Substitutions in a minibinder against 6-carboxy-5,6,7,8-tetrahydropterin synthase

The target was 6-carboxy-5,6,7,8-tetrahydropterin synthase, represented by this sequence: MFEIPKELKVPTGESLVYCPRRVMVSKEFTFDAAHHLFNYDGKCKALHGHTYRLQIAVSGLLDDRGMAVDFGDLKQIYKKHLEPSLDHHYLNESLPYMNTTAENMVYWIFKQVAQHLPKEREIRVEYIRLYETPTSFAEFRREWELDD

The starting minibinder was: NPPKTAVEAIRRIAALFREYKEDGDLDEAEELTFATADAYRAGGGDRELYRNLRSFVRQAMRSMRERRAAQ

Co-folded model of the target and the binder:
């Protein structure tokens, strides 16, 4: 909590918003899950567990507090709409029917976040990045969301 | 009743994790999840899949313990 000492002069009636431009904010989450993949002939590839690292990047114009999106709100979206299907799960049963590649997962996550973001101040998902290992990630970006 | 397939084993392991994750006894969760993987192997389960099951239990338990400690 920020407290302003009495001696500090804050202009009366002026907005605390300084930046008039779109700003992106990002928050990172981790989850542990197991899955197996299917190859071309439908055979189950070996079961694997991963610690995934998930980055959720959203942007918008600032509210009167100077925030594009409150980081606590991003945390709540994750906890309410993603974590119950991702963390400590067997993904092949907890996610919609898909081959649980990082590519398919990152697209599903993008759609979930986009659906639950506030509909104000031009707030939008800019990208989702999902690390399946410390050195390997898949990413889906808003400009790739199709409307051909 | 021991799990006969790796899918059955991981399904039970994941269910145990979710049961204990918020406020359960983590020592008990660890014991039960490792025991599930070991029962799969003892019942003739594939050695490589068994190793993967135990590796996942180890990793997932470490994460649960870290999160509990941060509460």
């Amino acid at each position: 909590m920020f407290e302003i000492p009495k001696e500090l002069k804050v202009p009366t009636g002026e907005s605390l918003v300084y930046c008039p431009r779109r700003v992106m904010v990002s928050k990172e989450f981790t989850f542990d899950a197991a899955h197996h993949l299917f190859n071309y002939d439908g055979k189950c590839k070996a079961l694997h567990g991963h610690t995934y690292r998930l980055q959720i990047a959203v942007s918008g114009l600032l509210d009167d507090r100077g925030m594009a999106v409150d980081f606590g709100d991003l945390k709540q979206i994750y906890k309410k709409h993603l974590e119950p299907s991702l963390d400590h799960h067997y993904l092949n049963e907890s996610l919609p029917y898909m081959n649980t590649t990082a590519e398919n997962m990152v697209y599903w996550i993008f759609k979930q976040v986009a659906q639950h973001l506030p509909k104000e101040r031009e707030i939008r998902v800019e990208y989702i990045r999902l690390y399946e290992t410390p050195t390997s990630f898949a990413e889906f970006r808003r400009e790739w969301e199709l409307d051909d | 009743n021991p799990p006969k397939t790796a899918v059955e084993a991981i399904r039970r392991i994941a269910a145990l994790f979710r049961e204990y994750k918020e406020d359960g006894d983590l020592d008990e969760a660890e014991e039960l999840t490792f025991a599930t993987a070991d029962a799969y192997r003892a019942g003739g389960g594939d050695r490589e899949l068994y190793r993967n099951l135990r590796s996942f239990v180890r990793q997932a338990m470490r994460s649960m313990r870290e999160r509990r400690a941060a509460q």

All structures were predicted, and the verdicts on binding were computed from their interfaces rather than measured.

1. The first mutant carried I10A, in helix 1 of the binder, where Ile10 had rested against the target's Ala34, Leu47 and Tyr90. It ranked far worse than the starting design, which remained the baseline. Alanine still reached Leu47 and Tyr90 but lost Ala34, while the binder's Arg11 gained a contact with Tyr90. The larger, branched side chain had probably filled this hydrophobic patch in a way that a methyl group could not.

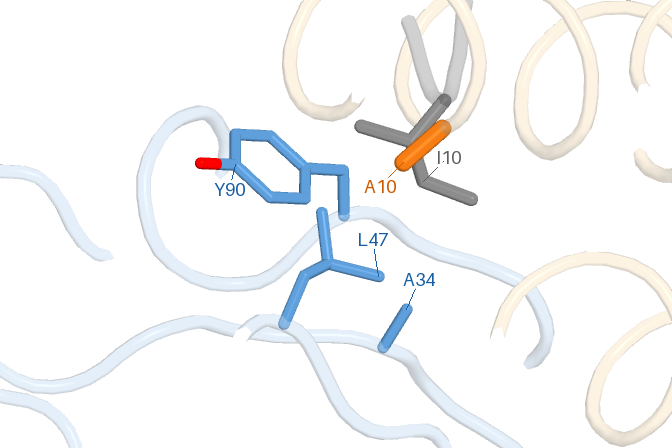
I10A beside the target's Ala34, Leu47 and Tyr90, with the old side chain in gray, the new one in orange and target residues in blue. In every panel, a dashed line is a polar contact in that particular model; the description keeps to bonds found in a majority of the models.

2. F17M replaced a helix 1 phenylalanine that lay against the target's His88. The substitution was predicted to improve binding and entered the baseline. Methionine kept the His88 contact, and its surroundings shifted. The binder's Arg18 traded a hydrogen bond to target His89 for one to the His88 backbone, and binder Lys21 gained a salt bridge with target Glu83. Binder Ala60 met target Asp32 but gave up its backbone hydrogen bond to His88, and binder Ala14 lost touch with His89. A flexible side chain may have let the helices settle more comfortably around His88.

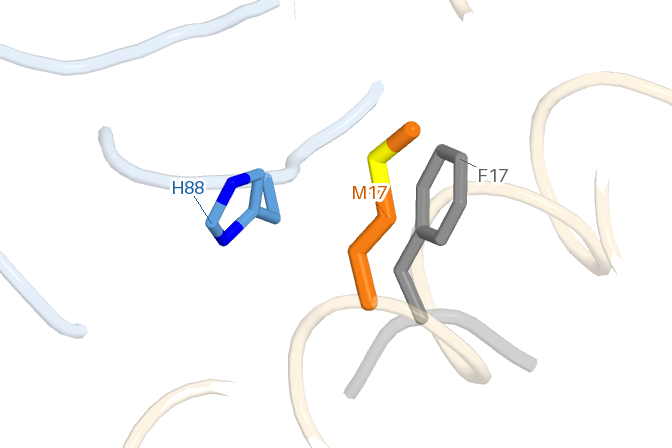
F17M next to His88 of the target.

3. In helix 3, A60R put a long, charged side chain in place of an alanine that sat against the target's Asp32. This mutant ranked far below the baseline and was set aside. The arginine could not be placed reliably, so its contacts were unknown. Although an acidic partner lay nearby, the position probably offered too little room for so large a residue.

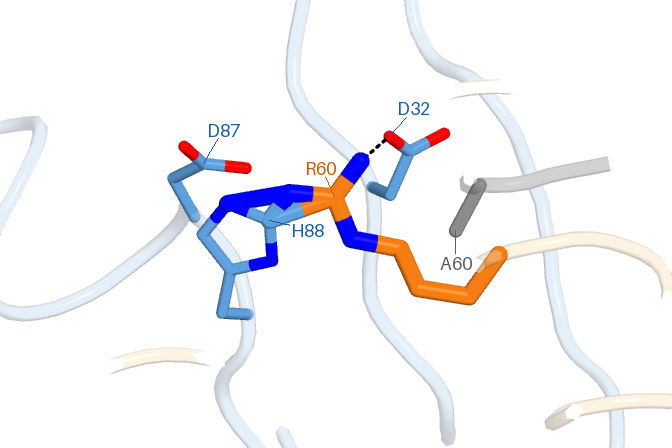
A60R with the target's Asp32, Asp87 and His88.

4. K21L removed a helix 1 lysine that formed salt bridges with the target's Glu83 and Asp87 and leaned on His88. Affinity was expected to be sharply reduced, and lysine stayed. Leucine only grazed Asp87 and His88, and the binder's Arg67 lost both its packing against target Thr30 and its hydrogen bond to that residue's backbone. A nonpolar group seemed poorly suited to this acidic surface, and the disturbance at Arg67 may have added to the cost.

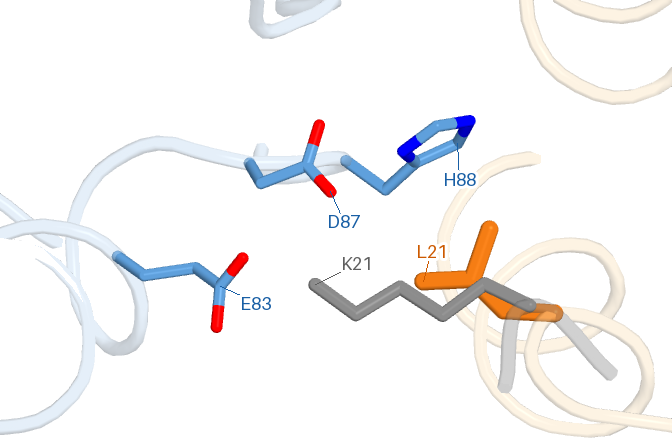
K21L near Glu83, Asp87 and His88 of the target.

5. L49Y introduced an aromatic ring in helix 3, where Leu49 had made only glancing contact with the target's Ala46 and Leu47. It was predicted to impair binding and was not kept. Tyrosine packed against Leu47, as did the binder's Leu53, and binder Ala14 regained target His89. These added contacts did not explain the decline.

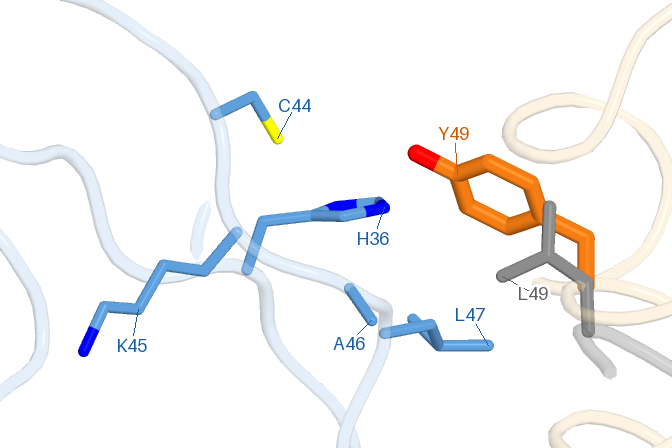
L49Y with the target's His36, Cys44, Lys45, Ala46 and Leu47.

6. K21E reversed the charge of the binder lysine that paired with the target's Glu83 and Asp87. The substitution was predicted to diminish binding greatly, so the baseline stood. Glutamate formed a hydrogen bond to target His88 but brought its negative charge close to Asp87, and the binder's Arg67 again lost its hold on target Thr30. Repulsion between the carboxylates, together with that loss, probably outweighed the new bond.

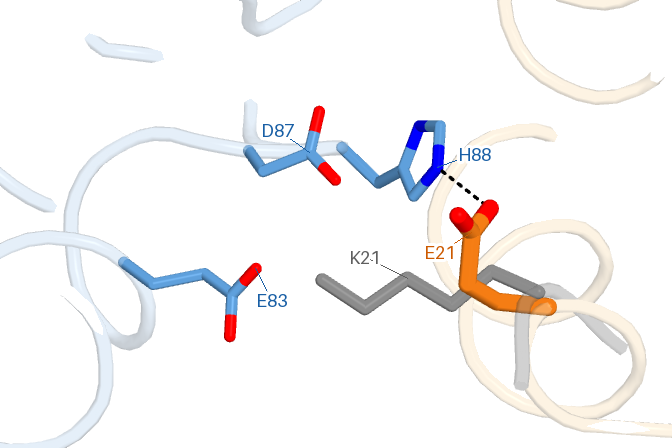
K21E beside the target's Glu83, Asp87 and His88.

7. L53A shortened a helix 3 leucine that just brushed the target's Leu47. The mutant ranked worse, and leucine was retained. Alanine made no consistent contact with the target. Even with so light a touch, a longer side chain may have helped to shelter Leu47 or to support neighboring binder residues.

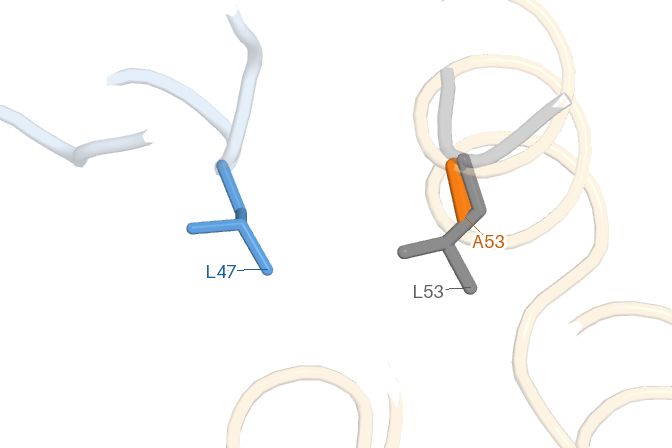
L53A opposite Leu47 of the target.

8. S63T added a methyl group to a helix 3 serine that was hydrogen-bonded to the target's Asp32. It was predicted to be harmful and was dropped. Threonine preserved the bond and also pressed against Asp32. Elsewhere, binder Gln59 lost contact with target His50, binder Arg67 exchanged packing on target Thr30 for a hydrogen bond, and binder Leu49 closed on target Ala46. The contacts gave no clear cause, although a β-branched residue, generally less at home in a helix, may have disturbed the local fit.

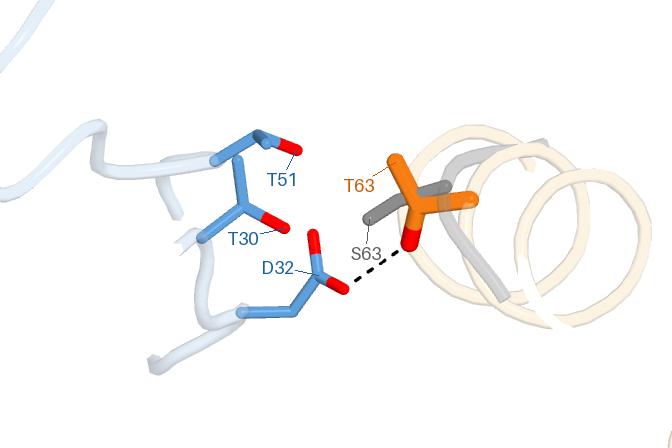
S63T among the target's Thr30, Asp32 and Thr51.

9. R11Y replaced the helix 1 arginine that lay along the target's Glu93 and formed a salt bridge with it. This was expected to reduce affinity severely, and the baseline kept arginine. Tyrosine still touched Glu93 but could not pair with its charge, which suggested that the ionic interaction mattered more here than simple contact.

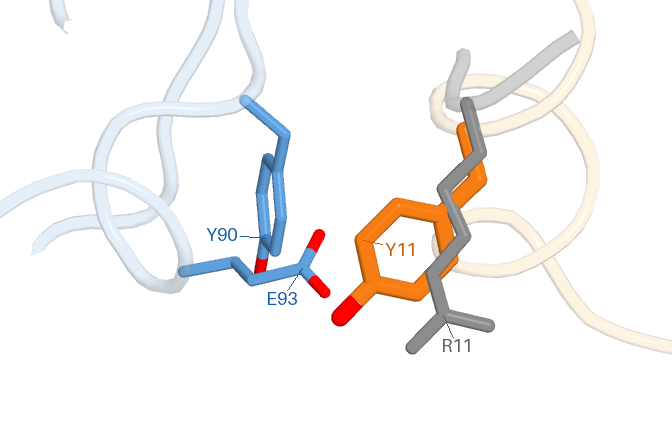
R11Y with Tyr90 and Glu93 of the target.

10. L49E placed a carboxylate at the helix 3 position where leucine skimmed the target's Ala46 and Leu47. Predicted to boost binding, it joined F17M in the baseline. Glutamate formed hydrogen bonds to target His36 and the Leu47 backbone while resting on Ala46. The binder's Glu48 also reached Ala46, and its Ala14 and Arg18 recovered their earlier interactions with target His89, although its Arg67 stopped packing on target Thr30. The site apparently rewarded polar partners that neither leucine nor tyrosine had supplied.

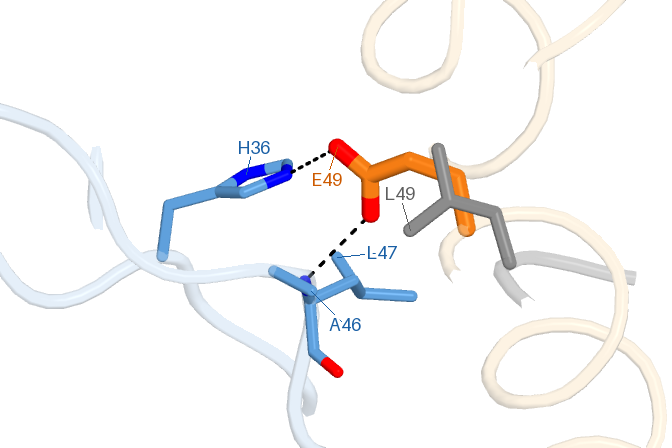
L49E beside the target's His36, Ala46 and Leu47.

11. A60Y exchanged the helix 3 alanine next to the target's Asp32 for tyrosine. The mutant ranked far worse than the baseline and went no further. The ring lay against target Asp32 and His88, but binder Phe56 lost Asp32, binder Arg67 lost a hydrogen bond to His88, and binder Glu49 lost target Ala46. As with A60R, the likely difficulty was bulk at a point where the two proteins approached closely.

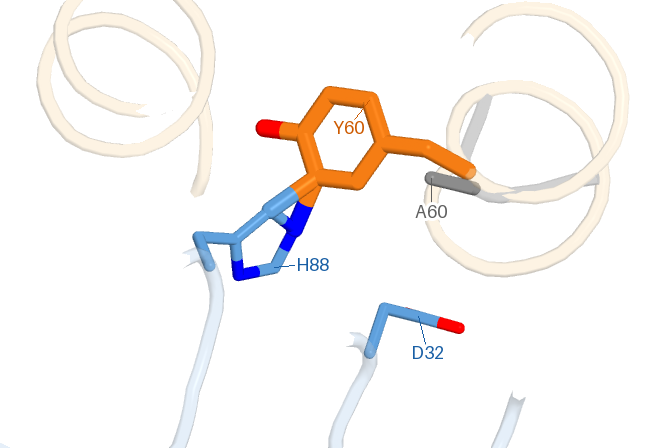
A60Y with Asp32 and His88 of the target.

12. A14L enlarged a helix 1 alanine that touched the target's His89. It was expected to enhance affinity and was carried forward with F17M+L49E. Leucine spread across target His88, His89 and Tyr90. The binder's Arg67 regained its packing on target Thr30, while hydrogen bonds from Arg67 to His88 and from binder Arg18 to His89 disappeared. Unlike binder position 60, this site seemed to have spare room in which a larger side chain could bury more surface.

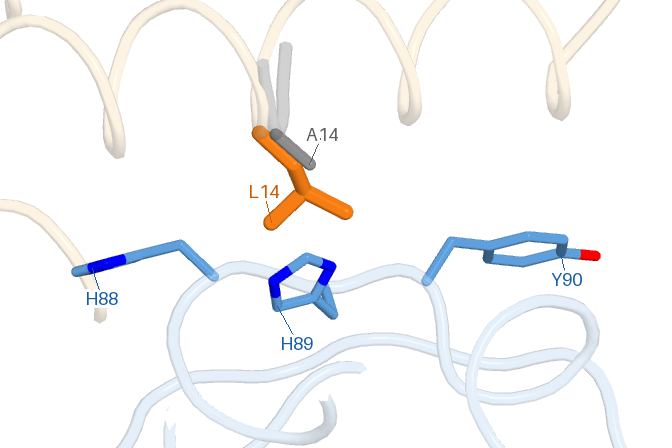
A14L alongside the target's His88, His89 and Tyr90.

13. L53Q put an amide in place of the helix 3 leucine, which in this baseline packed against the target's Leu47. The ranking hardly moved, and leucine stayed. Glutamine touched Leu47 only lightly. Taken with L53A, the result suggested that side-chain length counted for more at this position than strict hydrophobicity.

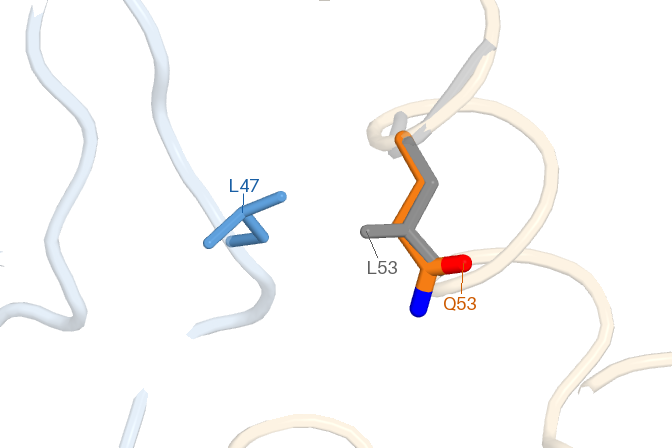
L53Q near Leu47 of the target.

14. R11K substituted lysine for the helix 1 arginine that was salt-bridged to the target's Glu93. It was predicted to be harmless but offered no clear gain and was not adopted. Lysine maintained the bridge and lay against target Tyr90 and Glu93. The contrast with R11Y pointed to positive charge as the useful feature, whichever basic residue provided it.

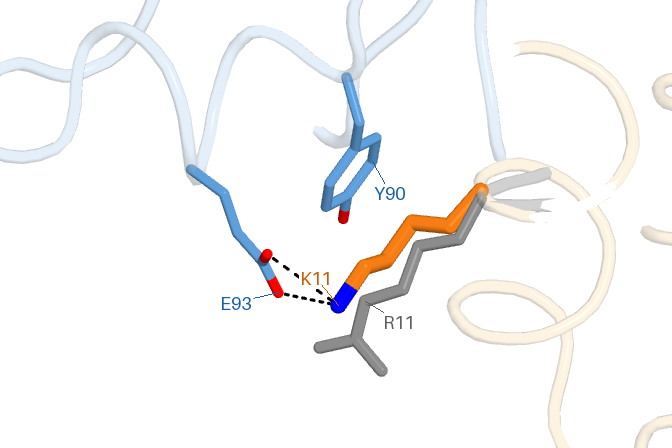
R11K beside the target's Tyr90 and Glu93.

15. R18E reversed the charge of a helix 1 arginine that contacted the target's His88 and His89 and donated a hydrogen bond to the His88 backbone. The mutant ranked about level with the baseline, which was retained. Glutamate packed against His88 and hydrogen-bonded to it, but sat near the like charge of target Asp87, and binder Phe56 lost target Ala34. The new bond may have offset these costs, or the position may have contributed little to begin with.

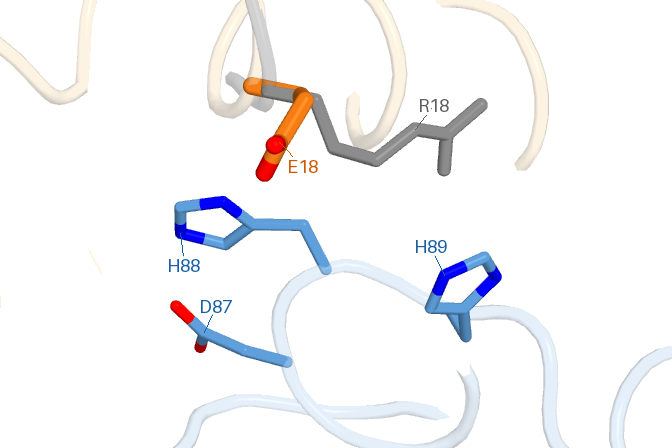
R18E with Asp87, His88 and His89 of the target.

16. K21N placed a short, neutral amide where the binder's lysine bridged to the target's Glu83 and Asp87 and touched His88. Predicted binding was essentially unchanged, and lysine remained. Asparagine kept only the His88 contact, so the salt bridges appeared dispensable, at least in this baseline. K21L and K21E, made in an earlier baseline, had perhaps suffered more from putting a nonpolar or negative group beside Asp87. Both had also detached binder Arg67 from target Thr30, which asparagine did not do.

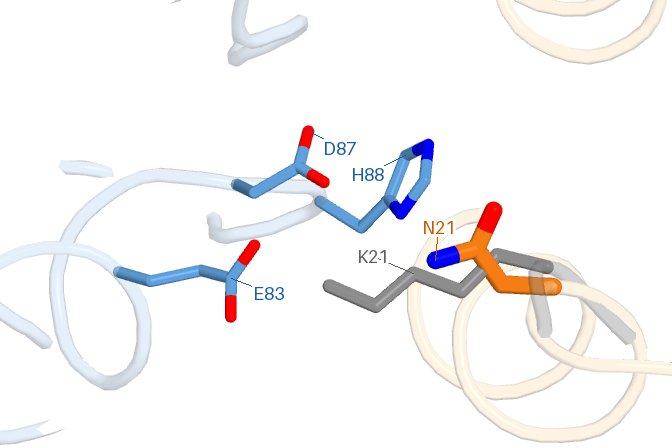
K21N next to the target's Glu83, Asp87 and His88.

17. E48G removed the side chain of a helix 3 glutamate that rested on the target's Ala46. The mutant ranked about the same as the baseline and did not replace it. Glycine had no lasting contact with the target, implying that the glutamate's touch on Ala46 had added little.

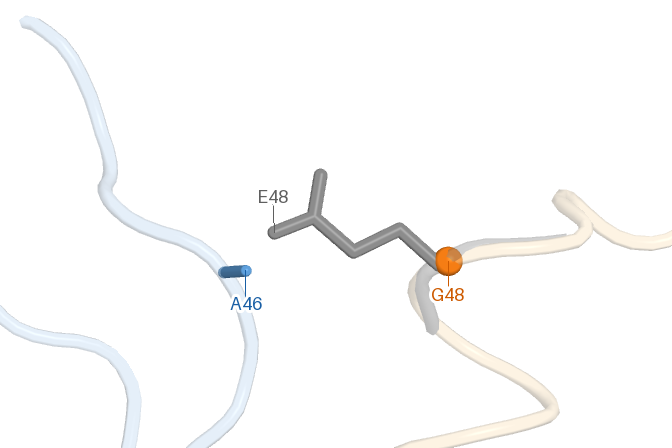
E48G opposite Ala46 of the target.

The best design overall was F17M+L49E+A14L, which ranked far better than the starting minibinder and had a confidently predicted interface. Its sequence was: NPPKTAVEAIRRILALMREYKEDGDLDEAEELTFATADAYRAGGGDREEYRNLRSFVRQAMRSMRERRAAQ

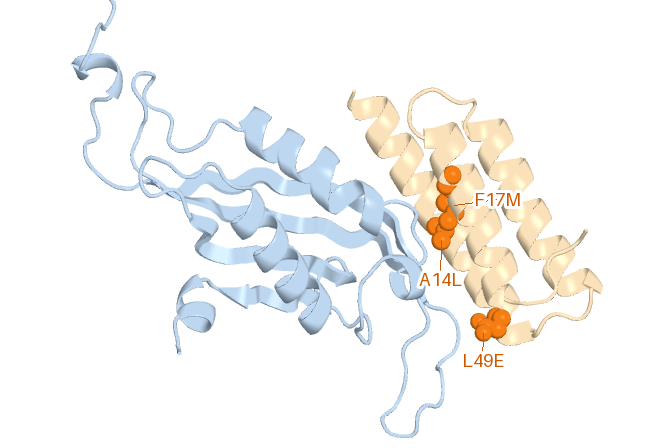
The final complex, with the target in pale blue, the binder in pale orange and the side chains changed by F17M+L49E+A14L as orange spheres.

Along binder helix 1, the predictions favored substantial nonpolar side chains: Ile10 against the target's Ala34, Leu47 and Tyr90, Leu14 across its His88, His89 and Tyr90, and Met17 on its His88. They also favored a positive charge at binder position 11, either arginine or lysine, facing target Glu93. Position 21 accepted lysine or asparagine beside the target's Glu83 and Asp87, and position 18 tolerated a reversal of charge.

Along binder helix 3, they favored a hydrogen-bonding glutamate at position 49 for the target's His36 and Leu47 backbone, and a side chain as long as leucine or glutamine at 53. Small residues suited the approach to target Asp32, with alanine at 60 and serine at 63, whereas the side chain at 48 appeared optional. The binder's Val7, Asn52, Phe56, Gln59, Met64 and Arg67 also lined the modelled interface, but were never substituted, so their preferences remained untested.

The predictions disfavored trimming binder positions 10 or 53 to alanine, tyrosine at 11 or 49, leucine or glutamate at 21, threonine at 63, and bulky side chains at 60.